The starting design is a 76-residue minibinder set against a bacterial deoxyuridine 5'-triphosphate nucleotidohydrolase, the enzyme that hydrolyses dUTP. Every structure here, and every effect on binding, is computed rather than measured.

Target sequence: MKIKVKKLSPDAILPEYHSEGAAGADIYCCLEKDIELKPNEIVIIPTGLAVEIPEGYELQIRPRSGLASKGIILPNSPGTIDSDYRGEIKVIVMNLSGSNFVIKKHDRIAQMVLSKFEKIEFIEVDELSPTRRGEGGFGSTGVKRKF

Starting binder: MPALRIRVTEDGEVEATNAFTGEPFKVIEGPEDDPDYAMRIDAVMRAGSKAFRHLLLVSEDFTVKVLAKRRLPPRN

In silico complex, binder last:
Amino acid sequence: MKIKVKKLSPDAILPEYHSEGAAGADIYCCLEKDIELKPNEIVIIPTGLAVEIPEGYELQIRPRSGLASKGIILPNSPGTIDSDYRGEIKVIVMNLSGSNFVIKKHDRIAQMVLSKFEKIEFIEVDELSPTRRGEGGFGSTGVKRKF
Amino acid sequence: MPALRIRVTEDGEVEATNAFTGEPFKVIEGPEDDPDYAMRIDAVMRAGSKAFRHLLLVSEDFTVKVLAKRRLPPRN
């Protein structure tokens, strides 16, 4: 799918898929210099990009596994960018690793996934259709035994 | 492009600064009453041995609005 993107800074880098099978495009930060992120701090990172998303779609901002494994998370993940948003895409990052982490200029700080969604029309009913699970939930057999 | 740094003090107060210059951004308290806030953050932030859960809205000009805050009990 083609999505219009505006660079808000000449230094901004367009998102890139880094493998043929990738579901998400890597998002580059657009920083004037490196940022040291101390433990338990949150930083909101500019990307220098704004996008035009078609109605009925969202962009999800998701963590990269390489950063997540180092304790660098996106506390609002998955973040949703609605189809009517025209502001800068920003990435919220939090350091839970217990040590300082340096976010470098033009690091790949997150990924974006374009996703189609359906809006729900709720129909209120008094009863639901029965199932084998019923109200048992979460793989429960309800029965146990002992011990 | 500016970057916003957020941290919490040992008193549970939110500090918001420019990540490059240290210049403070405005921090206010209030209800969620305006769609012009672009970003919502629900996070547990630690300061020393204390932990706080904050619900924040961050505007495009990096004004941080604290919608709710709560000190969490110590973990055993």

The binder's first strand lies along a target strand, with L4 and I6 making backbone hydrogen bonds to target I44 and I42. Binder M39, I41, M45 and V58 cover a hydrophobic patch formed by target I42, I44 and I92. Around this core, R5 forms a salt bridge with target E41, E60 forms one with target K90, and F20 rests on target residues L31 to I35. Each variant is compared with the baseline, the best design so far. Residues belong to the binder unless marked as the target's.

## Variant 1

Q: M1 touches target S9 and P46, P2 grazes target P46, R5 pairs with target E41, and I41 sits on target I42 and I92. Is M1->I + P2->K + R5->L + I41->V favourable or unfavourable for binding?

A: Strongly unfavourable, by prediction. L5 loses the salt bridge and arginine's hydrogen bond to the backbone of target E36, while V41 hardly reaches the hydrophobic patch. Either loss could outweigh I1's added contact with target C30.

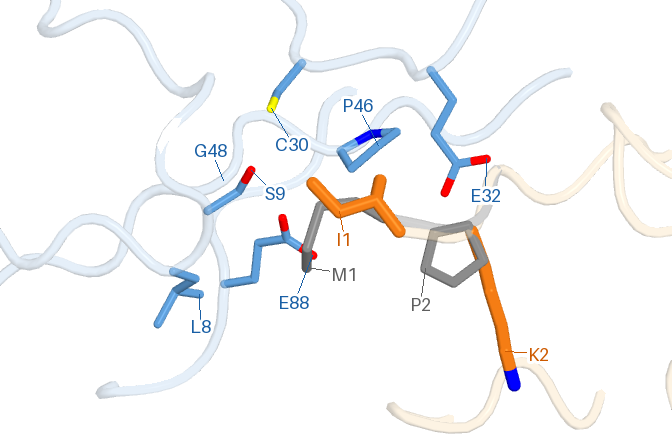
M1->I and P2->K near target S9, C30 and P46, with old side chains gray, new ones orange and target residues blue. Each close-up shows one of several predicted models, with close polar atoms joined by dashes; some don't hold up in repeat predictions, and the text doesn't count them.

## Variant 2

Q: R5 touches target E36, E41 and V43, and I41 touches target I42 and I92. Does R5->M + I41->V raise binding?

A: It doesn't; predicted binding falls sharply. M5 lies against target L37, E41 and V43 but cannot replace the polar bonds. V41 trades target I42 for P75. The two changes cannot be judged separately here.

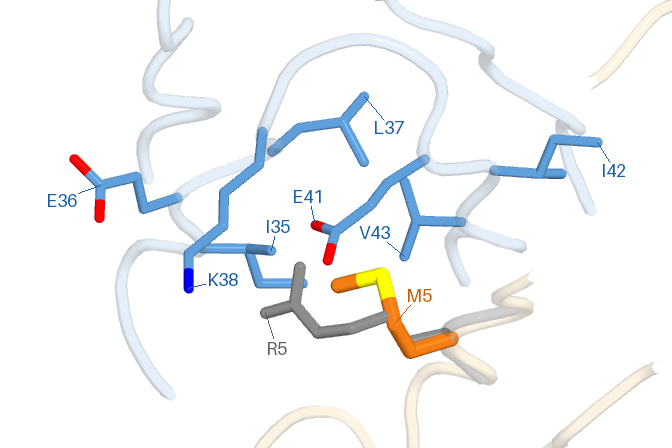
R5->M among target E36, L37, E41 and V43.

## Variant 3

Q: F20 covers target L31, E32, K33 and I35, while D42 brushes target P75. Is F20->I + D42->N worth making?

A: Probably not; a large fall in binding is predicted. The variant has no reliable placement on the target, so there are no new contacts to read. Losing the flat ring may matter, but so may the change at 42.

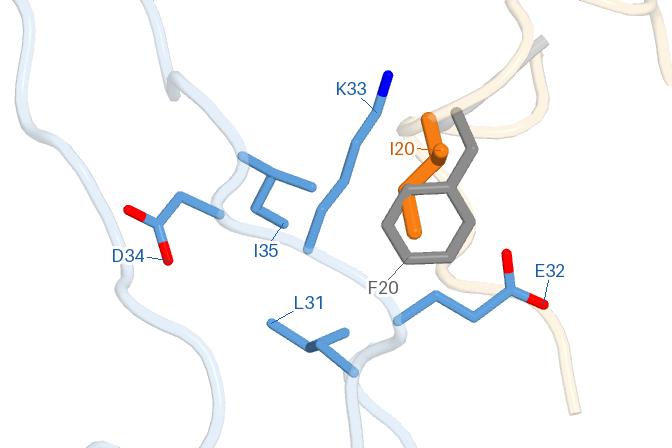
F20->I beside target L31, E32, K33 and I35.

## Variant 4

Q: R5 bonds to target E36 and E41 and leans on target V43. Is the effect of R5->G on affinity positive, negative or null?

A: Negative, in the prediction. G5 only skims target I42 and V43. R7 takes over the salt bridge to target E41, which may soften the loss. This single change suggests that the R5 side chain contributes, though glycine may also loosen the strand.

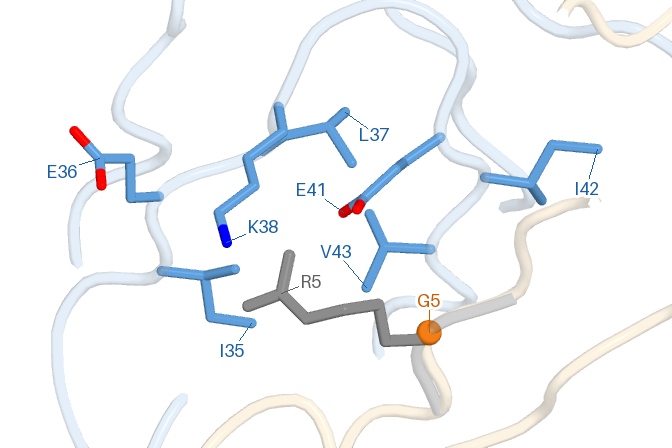
R5->G opposite target E36, E41, I42 and V43.

## Variant 5

Q: P2 grazes target P46, F20 lies on the target's L31 to I35 stretch, and G22 and T63 make no lasting contact. Is P2->K + F20->D + G22->W + T63->N favourable or unfavourable?

A: It is predicted to be very unfavourable. D20 keeps hold of target K33 but leaves target L31 and I35, and brings a negative charge close to target E32. Repulsion and lost packing are plausible causes, although the other changes may contribute.

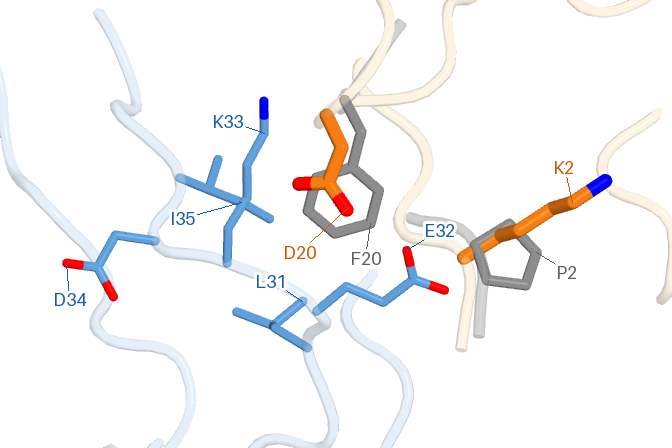
F20->D and P2->K, with target L31, E32, K33 and I35 drawn.

## Variant 6

Q: F20 rests on target L31, E32, K33 and I35, and M45 on target I42. Does F20->Y + M45->V raise binding?

A: It does, as modelled, and this becomes the baseline. Y20 preserves the ring's packing and adds a hydrogen bond to the backbone of target E32. V45 shifts to target M94, and M1 gains a backbone hydrogen bond with target C30. Tyrosine's hydroxyl is an appealing explanation, but neither change is tested alone.

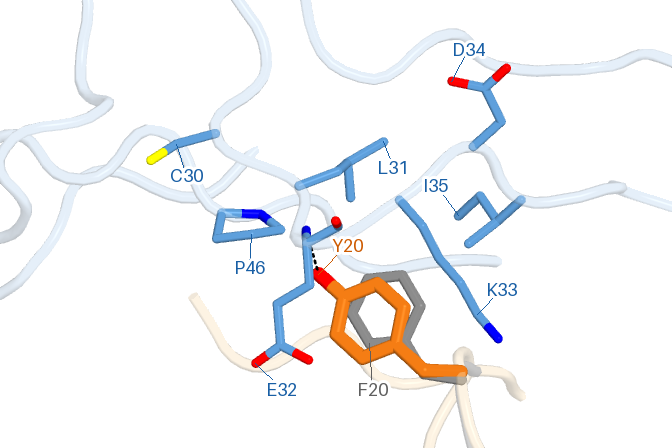
F20->Y against target L31, E32, K33 and I35.

## Variant 7

Q: R5 pairs with target E41, which R7 also brushes. I6 bonds to the backbone of target I42, and A43 grazes target I42 and M94. Is R5->K + I6->V + R7->E + A43->S worth it?

A: Probably not; binding is expected to drop steeply. K5 and V6 keep their predecessors' bonds, but E7 puts a negative charge beside target E41, and S43 loses touch with the target. The charge clash is the most evident suspect.

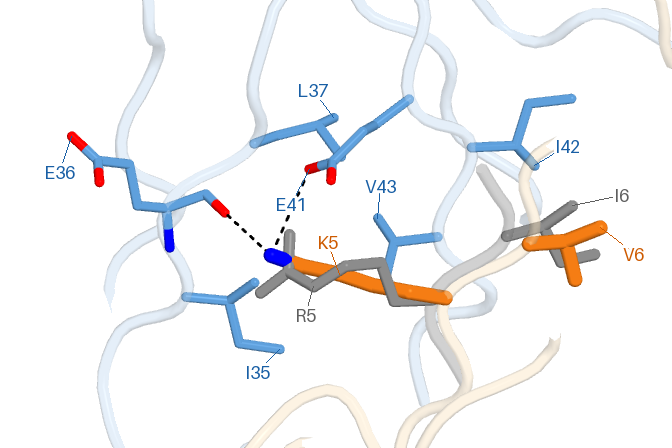
R5->K and I6->V facing target E36, E41, I42 and V43.

## Variant 8

Q: R5 and I6 hold the target's strand at E41 and I42, A43 lies just within reach of target I42 and M94, and F62 leans on target K90. Is the effect of R5->E + I6->V + A43->L + F62->V positive, negative or null?

A: Negative for predicted affinity, and by a wide margin. No dependable binding arrangement emerges. Glutamate at 5 would face target E41, turning attraction into repulsion, but that is only an inference from the baseline's structure.

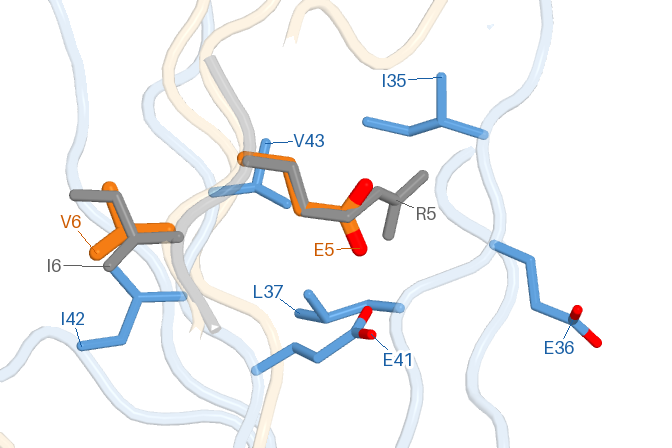
R5->E and I6->V laid onto the earlier design's pose, near target E36, E41 and I42.

## Variant 9

Q: R40 lightly touches target N76 and I92, and I41 nestles against target I42 and I92. Is R40->Y + I41->F favourable or unfavourable?

A: Markedly unfavourable for predicted binding. F41 touches the same residues as isoleucine, and Y40 still brushes target N76, so the contacts do not explain the drop. The ring at 41 may fit poorly, or the loss of arginine may matter.

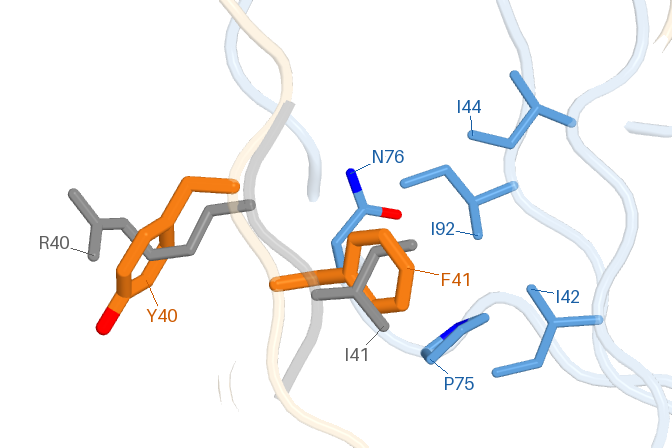
I41->F and R40->Y near target I42, N76 and I92.

## Variant 10

Q: H54 sits in the binder's fifth strand, with no steady target contact. Does H54->V raise binding?

A: It does, by prediction, and V54 joins the baseline. Valine does not touch the target either, but Y20 gains a backbone hydrogen bond to target K33, and V45 reaches target N40. Valine suits strands, so it may act by steadying the binder's fold.

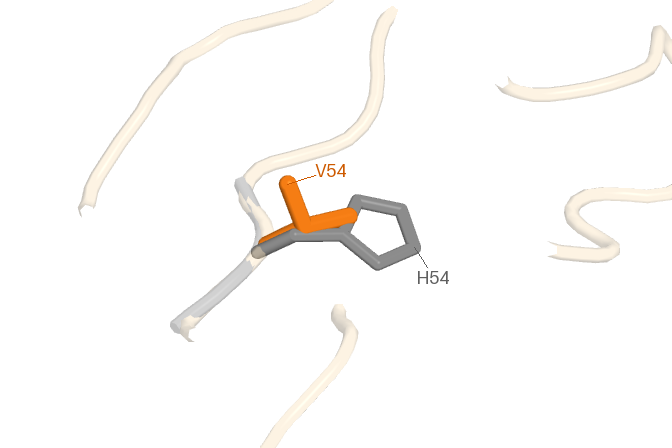
H54->V, with no target residue close enough to draw.

## Variant 11

Q: V45 lies against target N40 and M94. Is V45->R worth making?

A: Probably not; predicted binding falls a long way. Yet R45 keeps both contacts, adds target I42 and hydrogen-bonds to the backbone of target N40. A likely cost is placing a charge beside hydrophobic target I42 and M94 with no acidic partner. More contacts need not mean a better design.

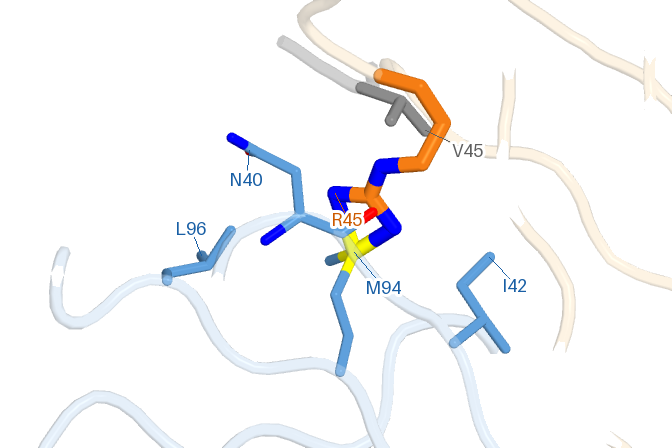
V45->R beside target N40, I42 and M94.

## Variant 12

Q: A3, just before the first strand, touches target P46. Is the effect of A3->S on affinity positive, negative or null?

A: Null, as far as the prediction can tell, so the baseline keeps alanine. S3 adds a hydrogen bond to the backbone of target I44, while Y20 loses its bond to target K33. The two may cancel.

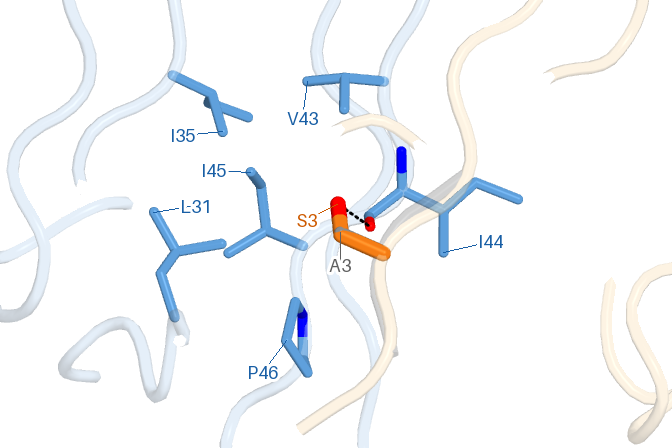
A3->S next to target I44 and P46.

## Variant 13

Q: R5 bonds to target E36 and E41, and I6 pairs with the backbone of target I42. Is R5->F + I6->M favourable or unfavourable?

A: Unfavourable, in the model. F5 spreads over target I35, E36, L37 and V43, and M6 adds packing on target I42 and I44. However, arginine's polar bonds vanish, as does E60's hydrogen bond to target Y85. The extra hydrophobic contact apparently does not repay them.

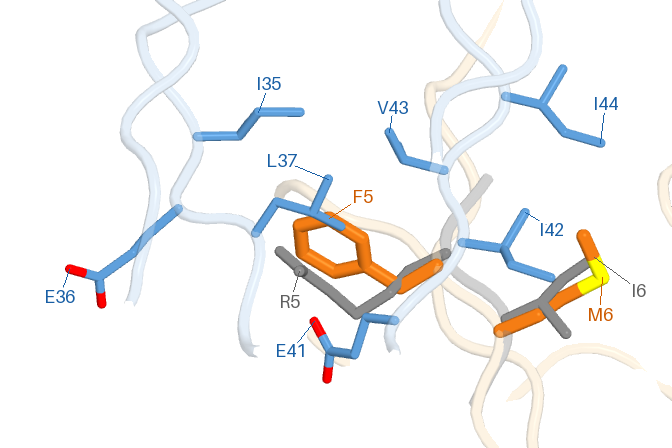
R5->F and I6->M along target I35, L37, E41, I42 and I44.

## Variant 14

Q: V45 touches target N40 and M94, while D61 has no lasting target partner. Does V45->M + D61->E raise binding?

A: It doesn't; predicted binding is about flat, and the baseline stays. M45 touches target I42 and M94, R46 picks up target N40, and E61 stays clear. Restoring methionine at no evident cost hints that tyrosine supplied the gain in variant 6.

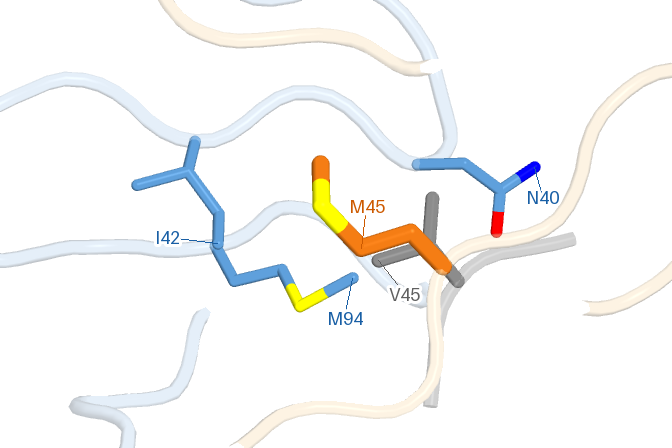
V45->M near target N40, I42 and M94.

## Variant 15

Q: F25, G30 and R70 make no steady target contact, and V45 meets target N40 and M94. Is F25->S + G30->S + V45->F + R70->E worth it?

A: Probably, yes. A gain in binding is predicted, and all four changes enter the baseline. F45 lies on target I42 and M94, a sensible setting for a hydrophobic ring, although Y20 loses its bond to target K33. The other new residues stay off the target but could act through the fold, so F45 cannot take sole credit.

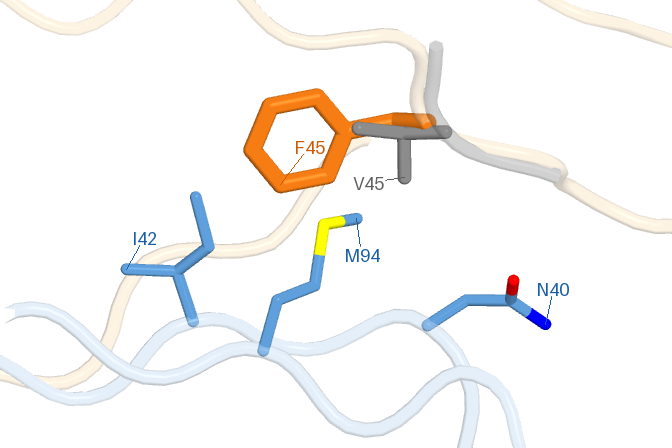
V45->F by target N40, I42 and M94.

## Variant 16

Q: I6 bonds to the backbone of target I42, and A43 skims target I42, P75 and M94. Is the effect of I6->V + A43->Q positive, negative or null?

A: Essentially null for computed affinity, so neither is kept. V6 retains the backbone bond, which needs no particular side chain, and packs against target I42. Q43 rests on target M94. This tolerance makes V6 an unlikely culprit in variants 7 and 8.

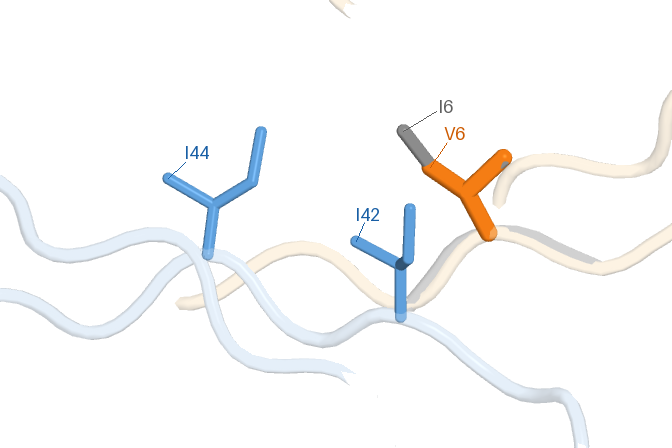
I6->V opposite target I42 and I44.

## Variant 17

Q: Y20 covers the target's L31 to I35 stretch, F45 sits on target I42 and M94, R46 brushes target N40, and E60 bonds to target Y85 and K90. Is Y20->Q + F45->W + R46->M + E60->R favourable or unfavourable?

A: Heavily unfavourable, by prediction. Q20 hydrogen-bonds to target E32 and K33, but packs only on target L31. W45 loses target M94, and M1 lets go of target C30. R60 forfeits both of glutamate's bonds and may be repelled by target K90. Any of these could contribute.

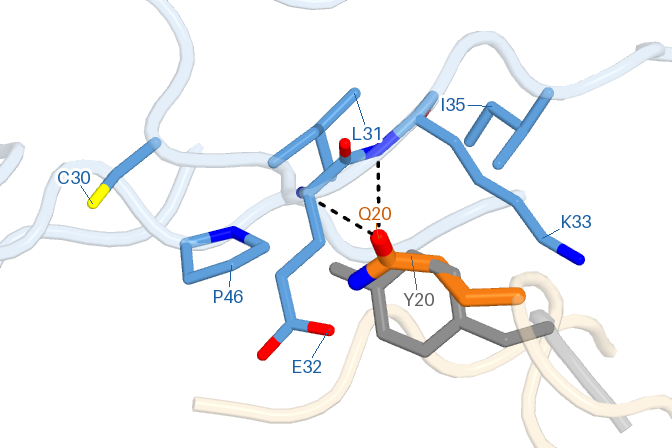
Y20->Q beside target L31, E32, K33 and I35.

## Variant 18

Q: R5 hydrogen-bonds to target E36, forms a salt bridge with target E41 and touches target V43. Does R5->K raise binding?

A: It doesn't; no real change is expected, and the baseline keeps arginine. K5 preserves all those interactions, suggesting that a long, positive side chain is what counts. It also points the blame for variant 7 away from lysine.

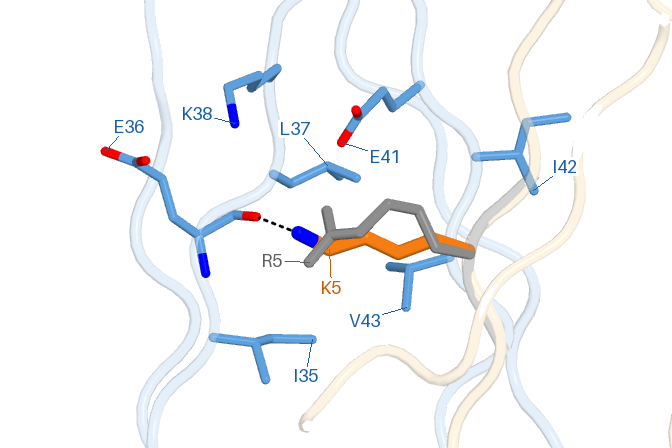
R5->K facing target E36, E41 and V43.

## The resulting design

The best design is variant 15, which carries F20->Y + F25->S + G30->S + M45->F + H54->V + R70->E relative to the start. Its predicted binding is far better than the starting design's, and its interface is modelled with confidence.

Final binder: MPALRIRVTEDGEVEATNAYTGEPSKVIESPEDDPDYAMRIDAVFRAGSKAFRVLLLVSEDFTVKVLAKERLPPRN

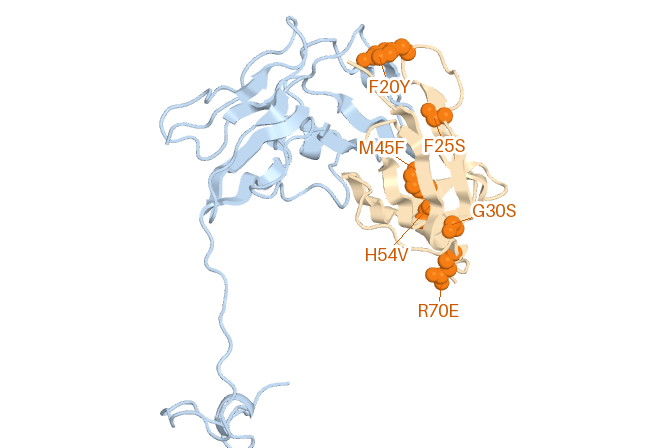
The whole final complex, with the target pale blue, the binder pale orange and side chains that differ from the start as orange spheres.

## What this target wants

The predictions favour a binder strand paired with target I42 and I44 through positions 6 and 4, backed by hydrophobic M39, I41 and V58 over target I42, I44 and I92. Isoleucine looks safest at 41, although its replacements always come with other changes. At 45, the predictions accept valine, methionine or phenylalanine near target I42 and M94, and penalise arginine.

At the edges, they favour arginine or lysine at 5 and suggest avoiding acids at 5 and 7, near target E41. Position 20 appears to want an aromatic ring, preferably tyrosine, for packing and a hydrogen bond to the backbone of target E32. The best design also keeps E60 opposite target Y85 and K90, F62 against target K90, and M1 by target C30 and P46, though none is tested alone. Away from the interface, strand-friendly valine is favoured at 54. Throughout, extra contacts bring no dependable predicted gain when they cost a salt bridge or leave a charge unpaired.